A proline in an exposed loop is the landmark of this site on the target, a carbohydrate-binding module family 52 protein from Pleosporales. It lies between a lysine and a glycine, in a proline-rich stretch that offers an antibody both nonpolar rings and accessible backbone.

Target sequence: MKLLAILSALPFLAAAEDLVWCGNARYYPSKYTCFDGFLCPKTNGEVYLKCGTACYSTRTYYCDSNQQLQIYKPGPEPILYCGGQPYYPSKYACYDTNFLCPILNGSPTLRCDKACYNPNEYSCVNGKLSKPT

Starting antibody Fv: VH: DVQLQESGPSLVKPSQTLSLTCSVTGDSITYGYWSWIRKFPGNRLEYMGYVLNDERTFYNPSLKSRISITRDTSKNQYYLDLNSVTTEDTATYYCANQYFDYWGQGTLVTVSA VL: DIVLTQSPATLSVTPGNSVSLSCRASQSVDEELHWYQQKSHESPRLLIKYASYRESGIPSRFRGRGRGTRFRLSINSVETEDFGMYFCQQSHSELITFGGGTKLEIK

Computed backbone of the complex, before any changes:
């Protein structure tokens, strides 16, 4: 039992989330999303997207075709275009000017190479999906 | 699909408070704008206001001292209170979602002695 | 407040003919003008958004156009199901306003 007592005094090694590079900063993928060197937070499971130089919640804002942040207001929503494809900003987000990923139950999905993924379940590293936790 | 339904009294006396409930199914009221609109006899529509979250509201300036719009996210309901009503407040009252693509059926409220 | 003036107040039409309804804004609303239909004992139904975009499920005989202060809703070959009230609505200003309506009756 002395050996077990010594082992119980040692900190239990839990799987720690690794830091990942985003431009010149490191981050925890459970706390942020990286957009080409720009970090946007994850807050209580809500993923914030990049529009121009701002981070935004897709529940309150949308990013227009000119990378200008627009606030939702009461009334019919506008139709936007992503590479000539019409879409409603409540249903999709446009990446790289031409790639649509759905917003599912108010939660955005992100682009990884040619696929859309849930950023609360995966991360995208060098065009490959990986599970952060 | 999203469905909104108004409920409350159909008759209110002058000087009393008109209180209505909008029950929402198929969507959560936690996010977005949740509106009240009314239609007077003679087909005039008036936007009354919205609730966005616990602290953010907008009210038509013509009603601002008399109107309150609140919500209860645990019941997925939002509410209209209109104080000090007169016969001029007789109207059909509608609730509507953020995009105005879903409306309740409307409820007629008559203000009469 | 942005005032929306609809004309005519009442429009009588024989089924199969085409009609055009007018909405004029007291100041520019850009393209932030929307059209609704309301039949007796029903709620308003969104028809056209942002001047010209039909809502899903709206027949192609409904067409909207306009920008700034002058807007029109056209109905080609009116059907008996089209009678009722038509309202324009602007979302340009903080205070949403509606037009006074046009009643479309089948002659």
């Amino acid at each position: 039992m002395k050996l077990l007592a010594i082992l119980s005094a040692l900190p239990f090694l839990a799987a720690a989330e690794d830091l990942v590079w985003c431009g010149n900063a490191r981050y925890y993928p459970s706390k942020y999303t990286c957009f080409d060197g720009f970090l946007c937070p994850k807050t209580n499971g809500e993923v914030y997207l990049k529009c121009g130089t701002a981070c935004y919640s897709t529940r309150t804002y949308y990013c227009d075709s000119n990378q200008q942040l627009q606030i939702y207001k009461p009334g019919p929503e506008p139709i936007l275009y992503c590479g000539g494809q019409p879409y409603y900003p409540s249903k999709y987000a446009c990446y790289d000017t031409n790639f649509l990923c759905p917003i599912l139950n108010g939660s955005p999905t992100l682009r990884c190479d040619k696929a859309c993924y849930n950023p609360n379940e995966y991360s995208c590293v060098n065009g490959k999906l990986s599970k952060p936790t | 699909d999203v469905q909104l339904q108004e409920s409350g009294p159909s008759l209110v006396k002058p000087s009393q408070t008109l209180s209505l409930t909008c029950s929402v199914t198929g969507d959560s009221i936690t996010y977005g704008y949740w509106s009240w609109i009314r239609k007077f006899p003679g087909n005039r529509l008036e936007y009354m206001g919205y609730v966005l979250n616990d602290e953010r509201t907008f009210y038509n300036p013509s009603l601002k001292s008399r109107i309150s719009i609140t919500r209860d996210t645990s019941k997925n309901q939002y509410y209209l209170d209109l104080n000090s009503v007169t016969t001029e407040d007789t109207a059909t009252y509608y609730c509507a979602n953020q995009y105005f693509d879903y409306w309740g059926q409307g409820t007629l409220v008559t203000v009469s002695a | 407040d942005i005032v929306l003036t609809q004309s005519p107040a009442t429009l009588s039409v024989t089924p199969g003919n085409s009609v055009s309804l007018s909405c004029r804004a007291s100041q520019s609303v850009d393209e932030e003008l929307h059209w609704y239909q309301q039949k007796s004992h029903e709620s308003p139904r969104l028809l056209i958004k942002y001047a010209s975009y039909r809502e899903s499920g709206i027949p192609s005989r409904f067409r909207g156009r306009g920008r700034g202060t002058r807007f029109r809703l056209s109905i080609n070959s009116v059907e008996t199901e089209d009678f009722g009230m038509y309202f324009c609505q602007q979302s340009h200003s903080e205070l949403i306003t509606f037009g006074g309506g046009t009643k479309l009756e089948i002659k």

All structures and binding effects described here are computed, and none of these antibodies has been made or assayed. Numbering is sequential along each chain. Antibody residues carry the prefix VH or VL, and unprefixed residues belong to the target.

In the starting model, the landmark proline, P74, is surrounded by VH Y33, VH Y50, VH F100 and VL I96. Beside it, K73 forms a salt bridge with VL E32, and G75 shares a backbone hydrogen bond with VH Q98. Each variant is built on and compared with the best design so far, called the parent sequence.

## Variant 1: VH Y31S + VH Y50D

VH Y31 in CDR-H1 rests against R59, and VH Y50 in CDR-H2 against P74. Replacing both rings with small polar side chains gives a predicted loss. VH S31 makes no lasting contact with the target, while VH D50 still reaches P74. A carboxylate is probably a poorer partner for proline than an aromatic ring, although the missing R59 contact could also be responsible.

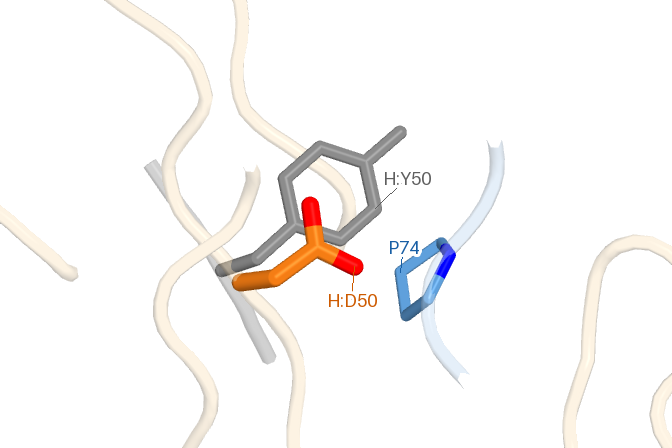
VH Y50D beside P74, with the old side chain in gray, the new one in orange and target residues in blue. Here and below, any dashes link polar atoms that lie close in one sampled model; only those that persist from model to model count as bonds in the text.

## Variant 2: VH Y33V + VL Y50F

VH Y33 in CDR-H1 lies along Y72, K73 and P74 and hydrogen-bonds to the Y72 backbone. VL Y50 in CDR-L2 similarly covers P76, E77 and P78 and bonds to the P76 backbone. The result is a predicted loss. Both replacements keep their neighbors but lack the hydroxyl for those hydrogen bonds, which may explain the cost. VH Y99 also leaves Y72, and new contacts from VH Y47 to P74 and VH N53 to T60 do not compensate.

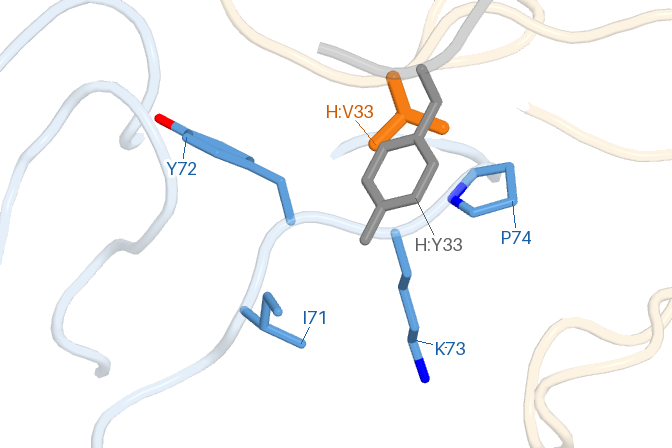
VH Y33V with target residues I71, Y72, K73 and P74.

## Variant 3: VH Y31V + VH F100L

Aliphatic side chains replace VH Y31, which touches R59, and VH F100, which sits against P74 and G75 from CDR-H3. A large predicted loss follows. The complex cannot be modelled reliably, so no contacts are available to explain it.

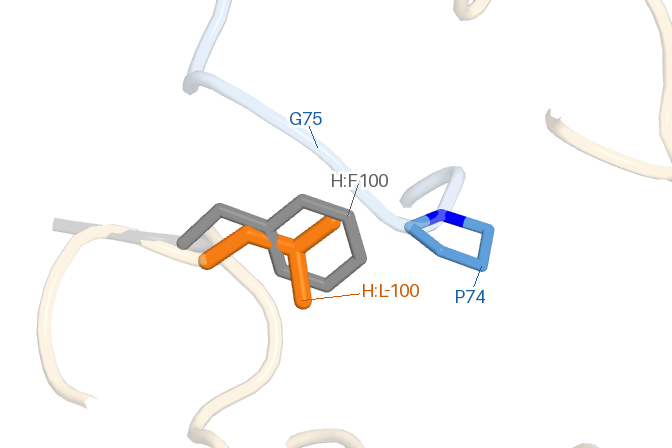
VH F100L next to P74 and G75.

## Variant 4: VH Y99N + VL H92K

VH Y99 in CDR-H3 contacts Y72, E77 and S90, whereas VL H92 in CDR-L3 only grazes K73. Together the changes yield a predicted gain, and both enter the parent sequence. VH N99 gives up Y72 and S90 but stays against E77 and now hydrogen-bonds to it. VL K92 remains marginal. An amide donating to the glutamate is the likelier source of the gain, though the pairing leaves this unproven.

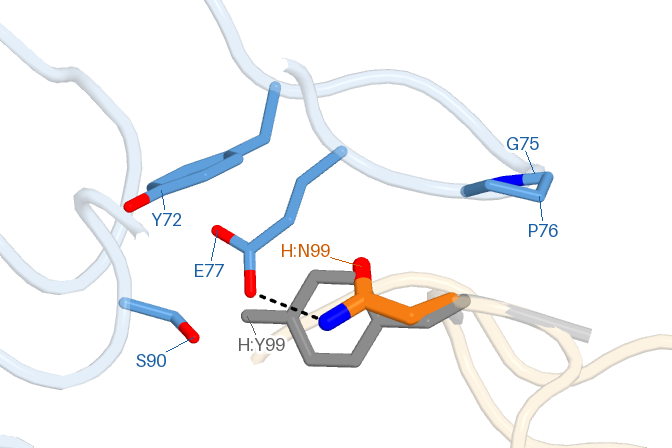
VH Y99N among Y72, G75, P76, E77 and S90.

## Variant 5: VL Y50H + VL S91T

VL Y50 spans P76 to P78 and bonds to the P76 backbone, while VL S91 in CDR-L3 bonds to K73 through its own backbone. This variant shows a predicted gain and becomes the parent sequence. VL H50 preserves the tyrosine's contacts and adds a hydrogen bond to the E77 backbone. VL T91 keeps the K73 bond and, with its extra methyl group, reaches G75. VH N99 picks up P76 and the E77 backbone, although VL L46 loses P76. Either change may be helping the loop to seat more closely.

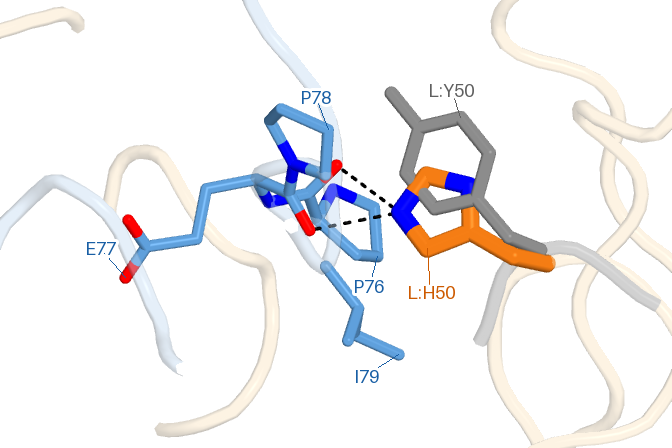
VL Y50H alongside P76, E77, P78 and I79.

## Variant 6: VL K92Q + VL I96Y

Both positions are in CDR-L3, where VL K92 brushes K73 and VL I96 lies against P74. The predicted loss is large, and no dependable binding arrangement emerges. Tyrosine may be too bulky for the space beside P74, but there are no contacts to confirm this.

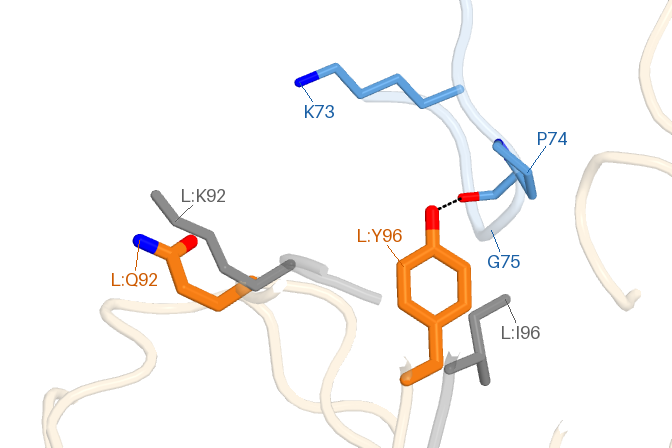
VL K92Q + VL I96Y near K73, P74 and G75.

## Variant 7: VH Y33I + VL K92D

Isoleucine replaces the tyrosine that lines Y72 to P74 and bonds to the Y72 backbone, and aspartate replaces the lysine at the edge of K73. The pair produces a predicted loss. VH I33 retains the packing without the hydrogen bond. VL D92 bonds to K73 through its backbone but forms no salt bridge. As in variant 2, added contacts from VH Y47 and VH N53 appear insufficient to make up for the tyrosine.

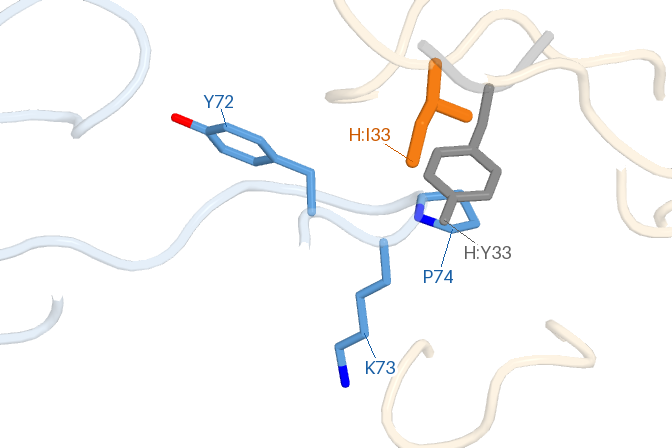
VH Y33I against Y72, K73 and P74.

## Variant 8: VL Y53D + VL Q89L

In the parent sequence, VL Y53 in CDR-L2 contacts I79 and hydrogen-bonds to Y81, and VL Q89 in CDR-L3 just reaches P76. Changing them brings a predicted loss. VL D53 keeps I79 but not Y81, and VL L89 has no persistent target contact. The contacts that VH N99 and VL T91 acquired in variant 5 also disappear, suggesting a looser fit across the loop.

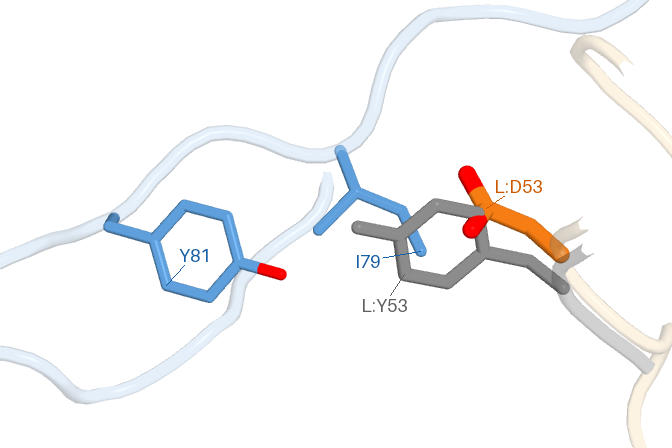
VL Y53D with I79 and Y81.

## Variant 9: VL K49R

The framework residue VL K49 touches P76 and Y88 and hydrogen-bonds to Y88. Arginine gives a predicted gain and is carried forward. VL R49 keeps both packing partners but bonds to the E77 backbone instead. VL H50 releases E77, and VL L46 returns to P76. The longer side chain, with its flat guanidinium group, probably reaches the loop backbone more readily than lysine does.

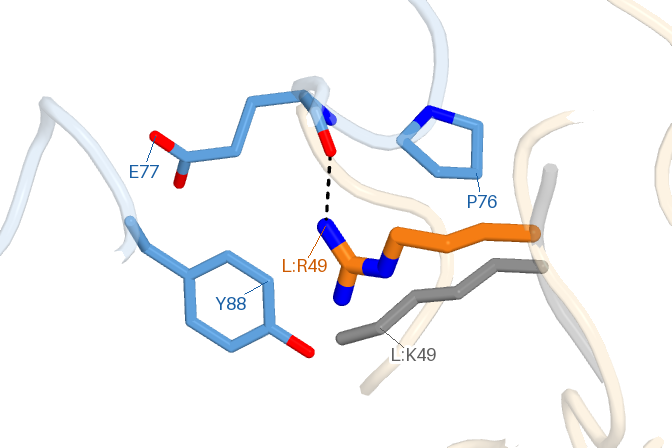
VL K49R beside P76, E77 and Y88.

## Variant 10: VH Y33I + VH Y50R

Both tyrosines border P74, and VH Y33 also engages Y72 and K73. Their replacement leads to a large predicted loss. VH I33 still touches K73 and P74 but loses Y72 entirely, while VH R50 stays against P74. Contact with the proline evidently is not enough, and aromatic faces may suit its ring better than branched or charged groups.

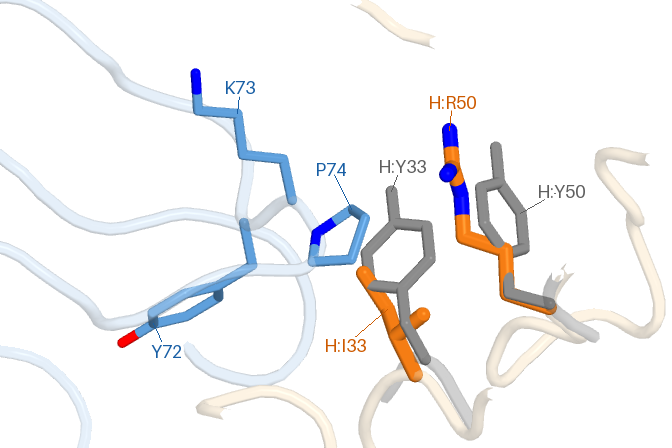
VH Y33I + VH Y50R around Y72, K73 and P74.

## Variant 11: VH N99D

VH N99 lies against P76 and E77, hydrogen-bonding to both the side chain and the backbone of E77. With aspartate, the model indicates a large predicted loss. Packing and the backbone bond survive, but the side-chain bond gives way to a close approach between negative charges. Since the two residues are nearly the same shape, repulsion and the missing donor are the likely causes.

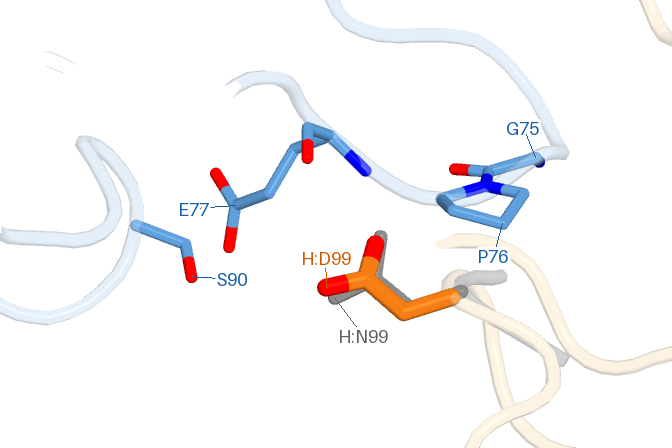
VH N99D with G75, P76, E77 and S90.

## Variant 12: VH Y50L + VH N99R

Leucine replaces the tyrosine on P74, and arginine replaces the asparagine that engages P76 and E77. The outcome is a large predicted loss. VH L50 still meets P74. VH R99 forms a salt bridge with E77 but lacks the asparagine's packing and backbone bond. Arginine may be too long to fit snugly here, although removing the VH Y50 ring could contribute as much.

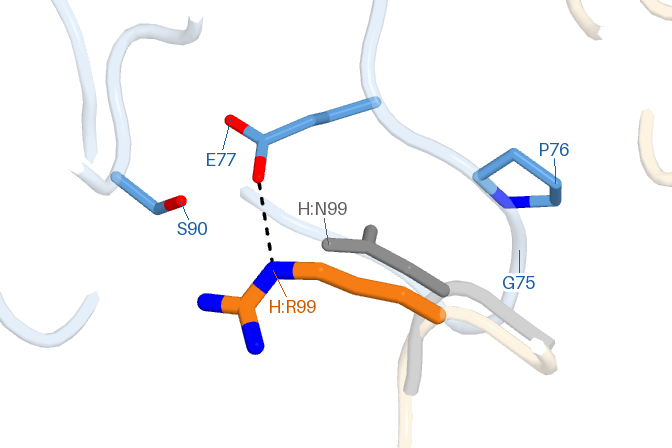
VH N99R near G75, P76, E77 and S90.

## Variant 13: VH N99Y + VL R49K

VH N99 and VL R49, which both touch P76 and bond to the E77 backbone, revert to their starting identities. A predicted loss results. VH Y99 contacts Y72, P76 and E77 without hydrogen bonds, and VL K49 bonds to Y88 again. VL H50 regains the E77 backbone, but the salt bridge from VL E32 to K73 is lost. The pattern supports a role for hydrogen bonding to E77 from the two changed positions.

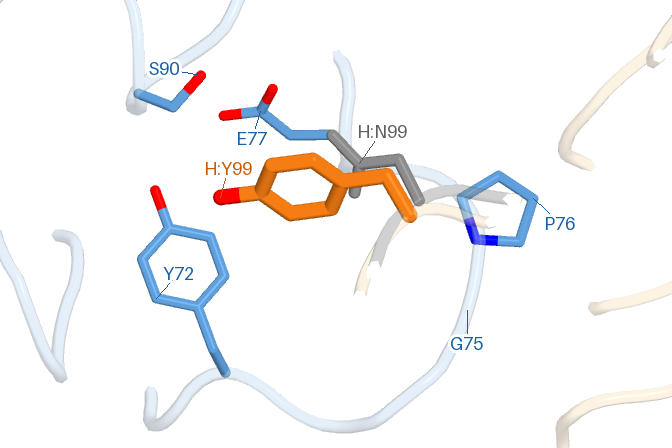
VH N99Y among Y72, G75, P76, E77 and S90.

## Variant 14: VL R49Y

Tyrosine replaces the arginine that rests on P76 and Y88 and bonds to the E77 backbone. This change registers as a predicted loss. VL Y49 keeps the packing and extends it to I79, but its hydrogen bond goes to Y88. Lysine makes the same bond and also trails arginine, so the E77 backbone appears to be the more valuable partner.

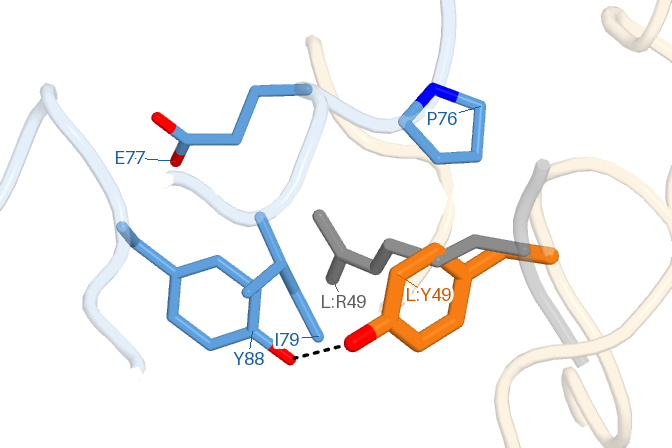
VL R49Y with P76, E77, I79 and Y88.

## Final design and target preferences

The best design is variant 9, which carries VH Y99N + VL K49R + VL Y50H + VL S91T + VL H92K. It shows a large predicted gain over the starting Fv, and its interface is modelled with confidence.

Final sequence: VH: DVQLQESGPSLVKPSQTLSLTCSVTGDSITYGYWSWIRKFPGNRLEYMGYVLNDERTFYNPSLKSRISITRDTSKNQYYLDLNSVTTEDTATYYCANQNFDYWGQGTLVTVSA VL: DIVLTQSPATLSVTPGNSVSLSCRASQSVDEELHWYQQKSHESPRLLIRHASYRESGIPSRFRGRGRGTRFRLSINSVETEDFGMYFCQQTKSELITFGGGTKLEIK

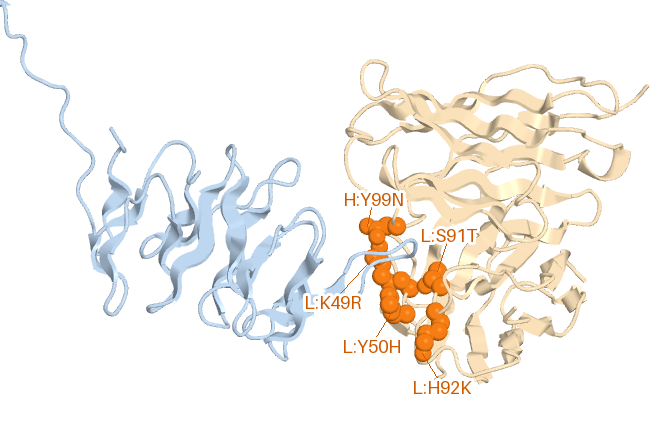
The final complex, with the target in pale blue, the antibody in pale orange and side chains that differ from the start as orange spheres.

The predictions favor a binder that packs around the loop's prolines while hydrogen-bonding to its backbone. The clearest preferences, supported by single changes, center on E77: a neutral amide at VH 99 rather than an acid, and arginine at VL 49 rather than lysine or tyrosine. Histidine at VL 50 and threonine at VL 91 are favored as a pair, while VL 92 stays peripheral.

Around P74, the predictions favor keeping tyrosine at VH 33 and VH 50, phenylalanine at VH 100 and isoleucine at VL 96, with tyrosines at VH 31 and VL 53 on the flanks. This evidence is less direct because it comes from paired changes. VL E32 and VH Q98 hold K73 and G75 in the final model but are never varied. The changes to avoid are those that put negative charge beside E77, strip aromatic rings from around P74, or trade the loop's backbone hydrogen bonds for extra packing or a salt bridge.